The binder covered a patch of loops on a bacterial putative blue copper protein, where prolines, a methionine and a leucine formed a largely nonpolar surface with polar edges.

Target: MSVRTGVTTLIAVAAVFTLTSCGGESQGSTEQAPVEISVKNLAYSPNSVTVHTGQTVTWIFEDQGMPHDVVFAELGIKSDLQGSGTYSQTFDKAGTFTYTCTPHPNMTGTIIVEE

Starting minibinder, 67 residues: DHERQLRVDRKNWGILFRFQNGFEKGTLSRKELLKLKKKVIRILKKYPHGVSPEYIRILKDLSNQVQ

Here is the predicted structure of the unmutated complex.
């Protein structure tokens, strides 16, 4: 029965080297909430959003298979017709941009882009 | 505006989109396109305000190319 509890050197040293903080890494990335627009019931919702230059807006096509698109005539931008999935557009220029759906009358929306 | 616009239902939208895609992607035969063309013309006549003017022009242009 030899029990060497030789515990003289215990914890003090190990604690010092575990000061590596977890989550010490910080990335200076921007954490804006996603800007998302629902496409359903023959409408864009919300139909007006404000973003800053460099931000991306995502349209989610969820009108039960009804195809829609996103057309900014002033910008020369036209998405494909989609019955599902998403479409994203990044806005690099400040302004107010109205968009429409090619097949469906009275489907309109607005993106306001601030510096 | 007092006048109500008649809506195109989901089945008829499916016909319009199938005609456009089948023509543009080359996935339908001429016989199939002619059958859909008849339906497209009927839909556009029945619902003159239910489809945007731009899309009507697209569909009419495509239908003129199916002989």
């Amino acid at each position: 029965m030899s029990v060497r509890t030789g515990v003289t050197t215990l914890i003090a040293v190990a604690a010092v080297f575990t000061l590596t903080s977890c989550g010490g890494e910080s990335q200076g990335s921007t954490e804006q909430a996603p800007v998302e627009i629902s496409v359903k019931n023959l409408a864009y919702s919300p139909n007006s959003v404000t973003v800053h230059t460099g931000q991306t807006v995502t349209w989610i096509f969820e009108d039960q298979g009804m195809p829609h698109d996103v057309v900014f005539a002033e910008l020369g931008i036209k998405s494909d017709l989609q019955g599902s999935g998403t479409y994203s557009q990044t806005f690099d220029k400040a302004g107010t941009f109205t968009y429409t759906c090619t097949p469906h009358p009275n489907m309109t929306g607005t993106i306001i882009v601030e510096e | 505006d007092h006048e109500r616009q008649l809506r195109v239902d989901r089945k008829n939208w499916g016909i319009l989109f199938r005609f456009q895609n089948g023509f543009e992607k080359g996935t339908l035969s001429r016989k199939e396109l002619l059958k859909l063309k008849k339906k497209v013309i009927r839909i556009l006549k029945k619902y003159p305000h239910g489809v945007s003017p731009e899309y009507i022009r697209i569909l009419k242009d495509l239908s003129n190319q199916v002989q």

Binder helix 1 laid Arg10, Trp13 and Phe17 across target Asp63, Met66, Pro67, Leu81 and Pro103. A binder loop and helix 3 met the target stretch from Thr102 to Pro105. All structures, and all verdicts on whether a swap helped binding, were computed rather than measured. Each mutant was made from the current lead, initially the starting design.

## Mutant 1: W13F + P53K

Binder Trp13 rested on target Met66, Pro103 and His104, while Pro53, in helix 3, had no steady contact. The predicted effect was strongly negative, with no reliable binding pose. A smaller ring among otherwise unchanged neighbours, or the loss of proline's rigidity, may have been responsible.

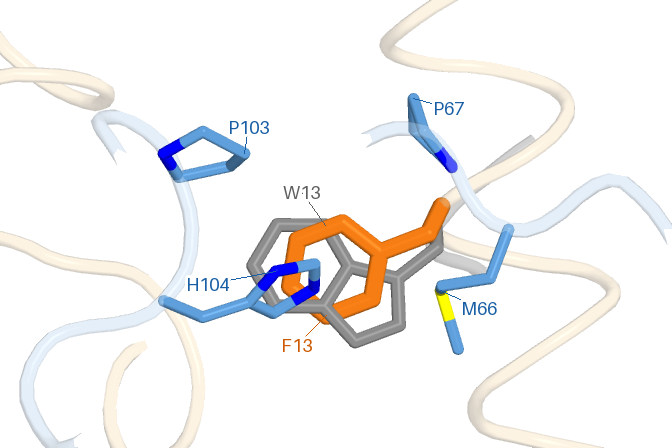
W13F near target Met66, Pro67, Pro103 and His104, with the old side chain gray, the new one orange and target residues blue. Only one of the repeated predictions is pictured each time, with dashes for its possible hydrogen bonds; only those that persist from model to model count as bonds in the text.

## Mutant 2: F17S + Y55W

Binder Phe17 lay against target Pro67, Leu81 and Pro103, and Tyr55, in helix 3, against Thr102 and Pro103. The mutant ranked lower. In a shifted pose, Ser17 touched only Leu81, Trp55 covered Phe17's former partners, and binder Gln20 and Asn21 reached Leu81. However, Trp13 left Pro103 and His104 while gaining Pro67, and binder Ser52 lost its hydrogen bond to Thr102. These losses probably outweighed the gains.

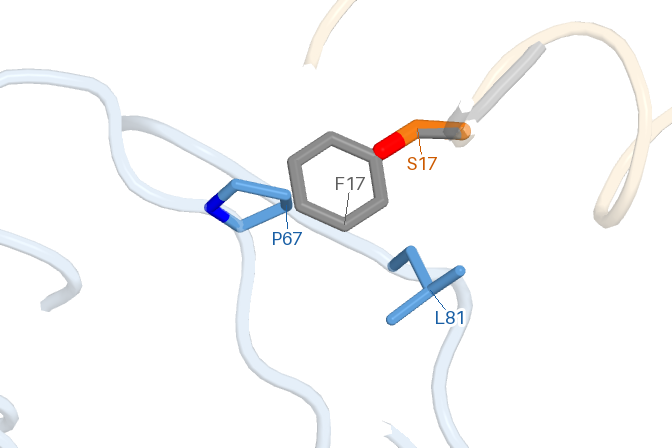
F17S beside target Pro67 and Leu81, with the old binder laid onto the new pose.

## Mutant 3: R4K + W13F + F17S

In helix 1, Arg4 had no steady partner, whereas Trp13 and Phe17 covered the target's nonpolar centre. This mutant was far less likely to bind, by the model, and could not be placed confidently. Shrinking both aromatics with nothing added nearby plausibly left the centre underfilled.

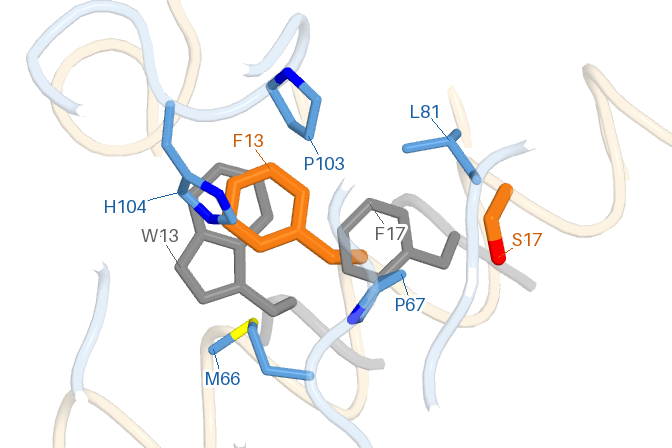
W13F + F17S with target Met66, Pro67, Leu81, Pro103 and His104.

## Mutant 4: R7K + V8I + I58L

Binder Arg7 grazed target Leu42, Ile58 grazed Thr102, and Val8 made no lasting contact. The swaps were predicted to be highly deleterious, and no dependable pose emerged. Such faint contacts did not explain so large an effect from conservative changes.

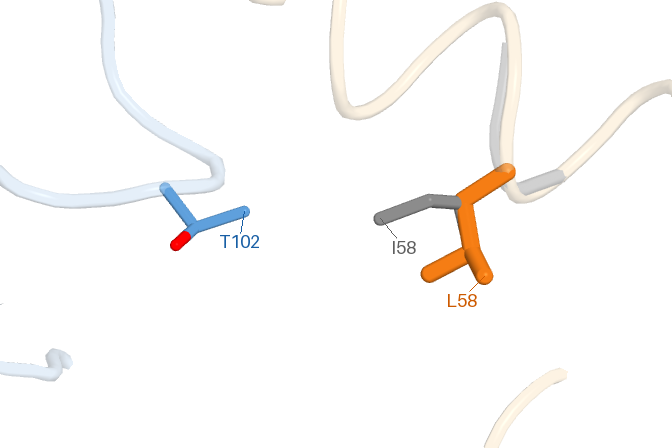
I58L near target Thr102, overlaid on the earlier pose.

## Mutant 5: V51L + S52L + Y55G

In the binder loop, Val51 brushed target Pro103 and Pro105, and Ser52 hydrogen-bonded to the backbone of Thr102 and Pro103, the residues beneath Tyr55. The mutant ranked far lower, its placement uncertain. Leucine lacks serine's hydroxyl, and glycine removes a ring while loosening a helix, so either could have contributed.

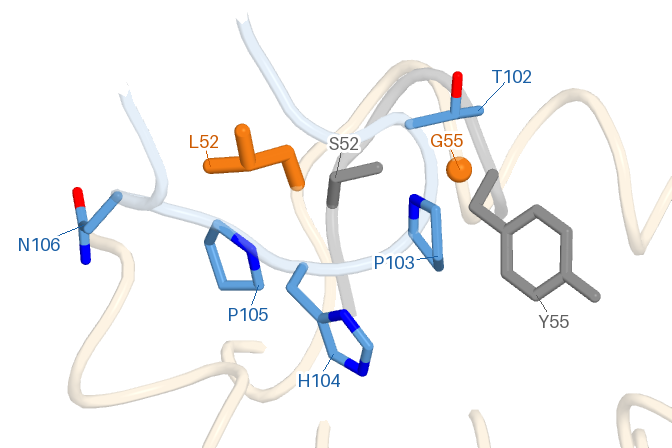
S52L + Y55G along target Thr102 to Asn106, overlaid on the earlier pose.

## Mutant 6: G50Y + S52R + E54N

Binder Gly50 skimmed target Pro105, Ser52 held the adjacent backbone, and Glu54 leaned on Thr102. The model found binding much less likely and settled on no pose. The closely apposed loop may have lacked room for tyrosine or arginine.

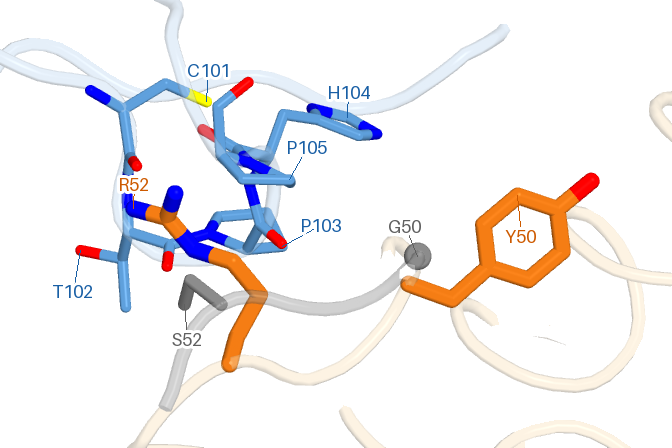
S52R + G50Y along target Cys101 to Pro105, overlaid on the earlier pose.

## Mutant 7: H49D + I58L

Binder His49 and Ile58 lightly touched target Pro105 and Thr102, respectively. The predicted effect was sharply negative, without a trustworthy pose, and the contacts offered no explanation. I58L also appeared in mutant 4, but was never tested alone.

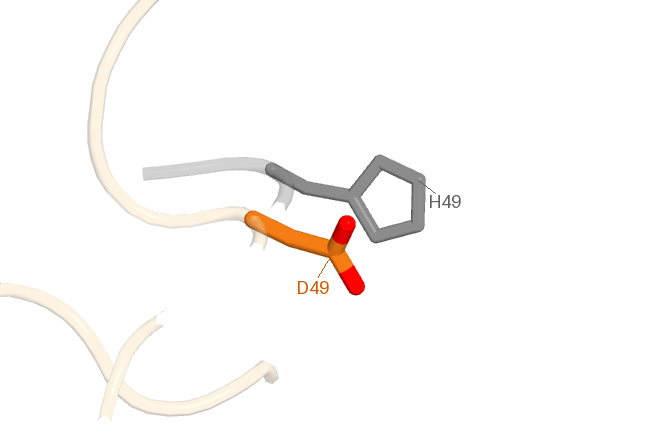
H49D, with no target residue close enough to draw.

## Mutant 8: R7V + V51F + E54L

Binder Arg7 had marginal contact with target Leu42, as did Val51 with Pro103 and Pro105, while Glu54 sat against Thr102. This combination ranked far below the current lead and yielded no convincing complex. Phenylalanine may have crowded the loop, or valine, a poor helix former, weakened helix 1.

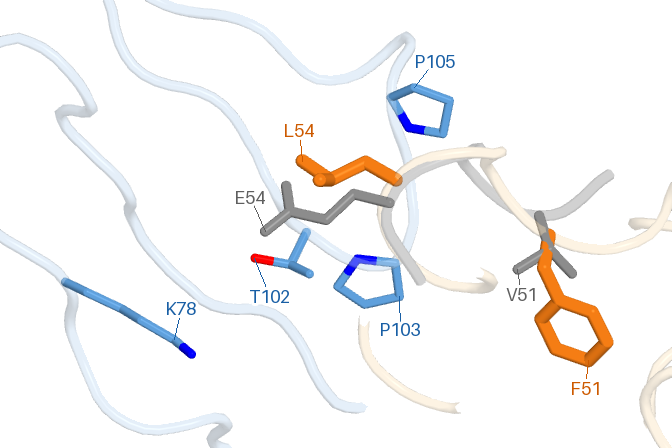
V51F + E54L with target Lys78, Thr102, Pro103 and Pro105.

## Mutant 9: Q5V + R10Y + G50Y

Binder Arg10 formed a salt bridge with target Asp63, hydrogen-bonded to its backbone and lay along Gln64 and Met66. Gln5 had no steady contact, and Gly50 just reached Pro105. Predicted binding fell steeply, leaving no clear pose. Tyrosine cannot supply arginine's charge, a plausible cause, although G50Y may also have mattered.

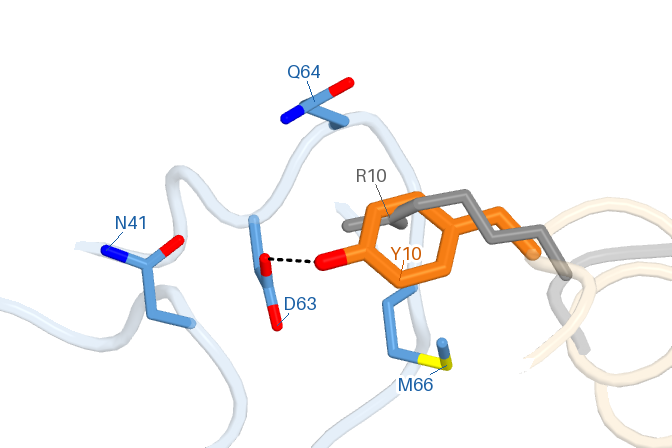
R10Y with target Asn41, Asp63, Gln64 and Met66.

## Mutant 10: F17Q + I41L + G50Y

Binder Phe17 covered target Pro67, Leu81 and Pro103, Gly50 bordered Pro105, and Ile41, in helix 2, had no regular partner. The set was predicted to be severely deleterious, with no secure placement. Glutamine may have left nonpolar surface uncovered, though every mutant containing G50Y fared as badly.

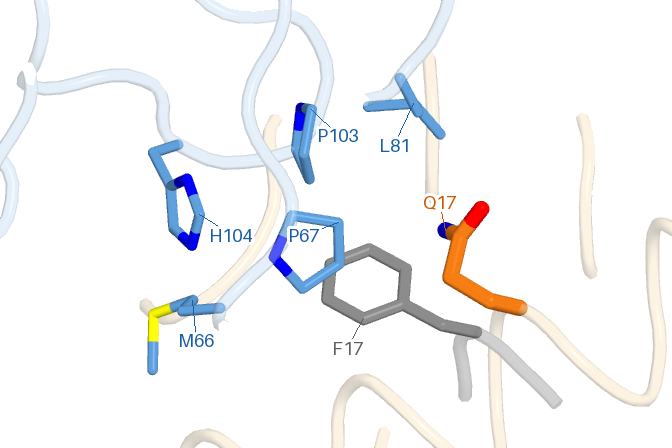
F17Q with target Met66, Pro67, Leu81, Pro103 and His104.

## Mutant 11: W13F + F17S + Y55W

Binder Trp13, Phe17 and Tyr55 surrounded target Pro103, also reaching Met66, Leu81 and Thr102, respectively. The mutant ranked far higher and became the current lead.

The pose shifted, placing Phe13 on Pro67, Pro103 and His104, Ser17 on Pro67 and Leu81, and Trp55 on Leu81, Thr102 and Pro103. Further along helix 1, Gln20 met Leu81, Asn21 hydrogen-bonded to its backbone, and Glu24 formed a salt bridge with target Lys78. Binder Ser52 lost its backbone bond to Pro103.

Only W13F separated this design from mutant 2, so phenylalanine was favored in this setting, perhaps because it fitted against Pro103 and His104 where tryptophan no longer could. Mutant 3 suggested that Trp55 compensated for the smaller side chains, although R4K clouded that comparison.

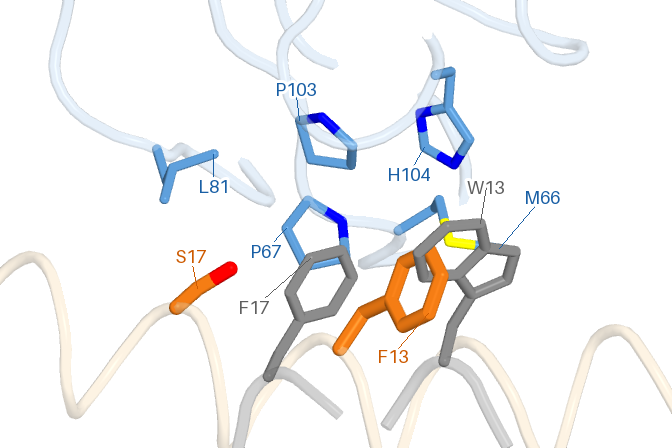
W13F + F17S with target Met66, Pro67, Leu81, Pro103 and His104.

## Mutant 12: K25N + L62Y

In the current lead, Lys25 of helix 1 made a salt bridge with target Asp80, and Leu62 of helix 3 had no steady contact. The predicted effect was positive, and both swaps were carried forward. Asn25 hydrogen-bonded to Asp80, Asn21 also settled against it, and Tyr62 grazed target Lys78, while Ser52 lost its bond to Thr102. The shorter asparagine may have let the helix sit closer, but neither swap was isolated.

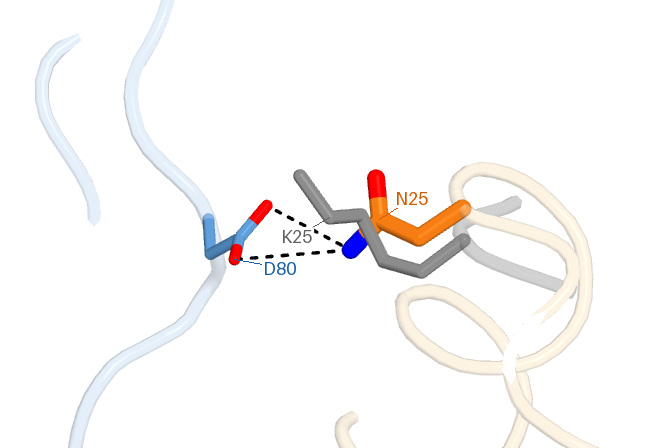
K25N beside target Asp80.

## Mutant 13: D9I + Y62F

Binder Asp9 rested against target Met66, and Tyr62 only brushed Lys78. By the model, this mutant was much less likely to bind, and its pose was unresolved. Both swaps removed polar groups at the rim, but the contacts did not account for the drop.

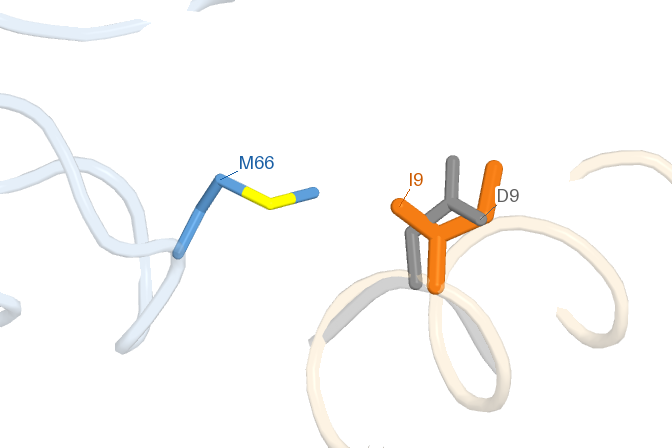
D9I beside target Met66, overlaid on the earlier pose.

## Mutant 14: R10M + Y62E

Binder Arg10 now ran along target Gln64, Gly65 and Met66, hydrogen-bonding to the Gln64 backbone, while Tyr62 skirted Lys78. The pair ranked far lower and gave no reliable complex. Methionine's side chain cannot donate that hydrogen bond, which may explain part of the loss.

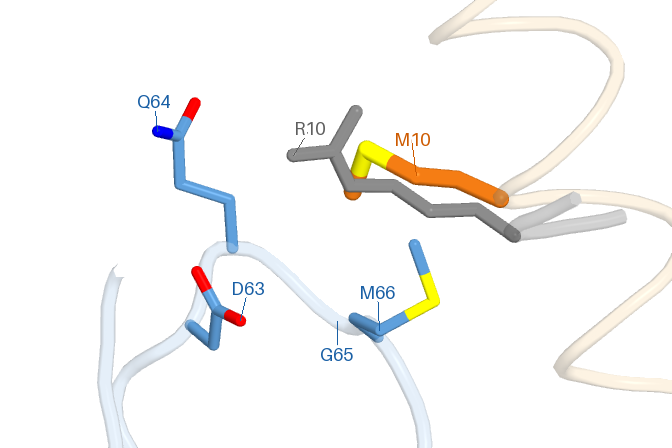
R10M along target Asp63 to Met66, overlaid on the earlier pose.

## Mutant 15: L6I + R10W + G14W

In helix 1, Leu6 grazed target Leu42 and Met66, Arg10 held the Gln64 backbone, and Gly14 just met Pro67. The swaps were predicted to be strongly deleterious, with no credible pose. The tryptophans probably crowded this helix face, besides removing arginine's hydrogen bond.

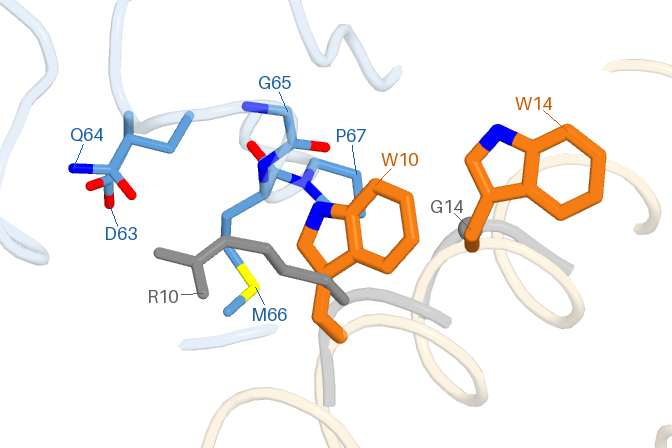
R10W + G14W along target Asp63 to Pro67.

## Mutant 16: S17E + P53E

Binder Ser17 sat against target Pro67 and Leu81, and Pro53 had no lasting partner. The predicted effect was heavily negative, and placement was again uncertain. Burying a charge against nonpolar residues is costly, though losing Pro53, as in mutant 1, could also have been the cause.

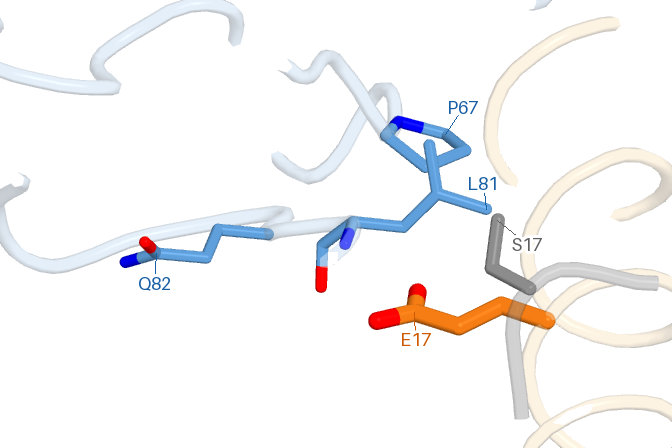
S17E with target Pro67, Leu81 and Gln82.

## What the target wanted

The best design was mutant 12, which carried W13F + F17S + K25N + Y55W + L62Y. It ranked far above the start and had a confidently predicted interface.

Final sequence: DHERQLRVDRKNFGILSRFQNGFENGTLSRKELLKLKKKVIRILKKYPHGVSPEWIRILKDYSNQVQ

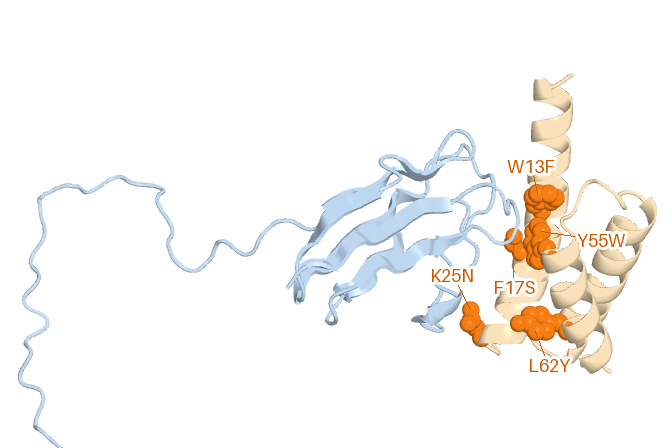
The whole final complex, target pale blue and binder pale orange, with side chains that differ from the start as orange spheres.

The predictions favored aromatic cover of target Pro67, Leu81 and Pro103 by binder Phe13 and Trp55, with a small serine at position 17. These swaps were favored as a set, since mutants with only some of them ranked lower.

Around that centre, the model preferred polar binder side chains: Arg10 donating a hydrogen bond to the target's Gln64 backbone, the amides Gln20 and Asn21 at Leu81, acidic Glu24 opposite Lys78, and Asn25 at Asp80. Binder Asp9 and Ser52 added packing against Met66 and Pro105.

The predictions argued against replacing Arg10 or Pro53, adding bulk at Gly14 or loop positions 50 to 52, and placing a negative charge at 17. Each of these cautions came from combined swaps, so none was established for a single position.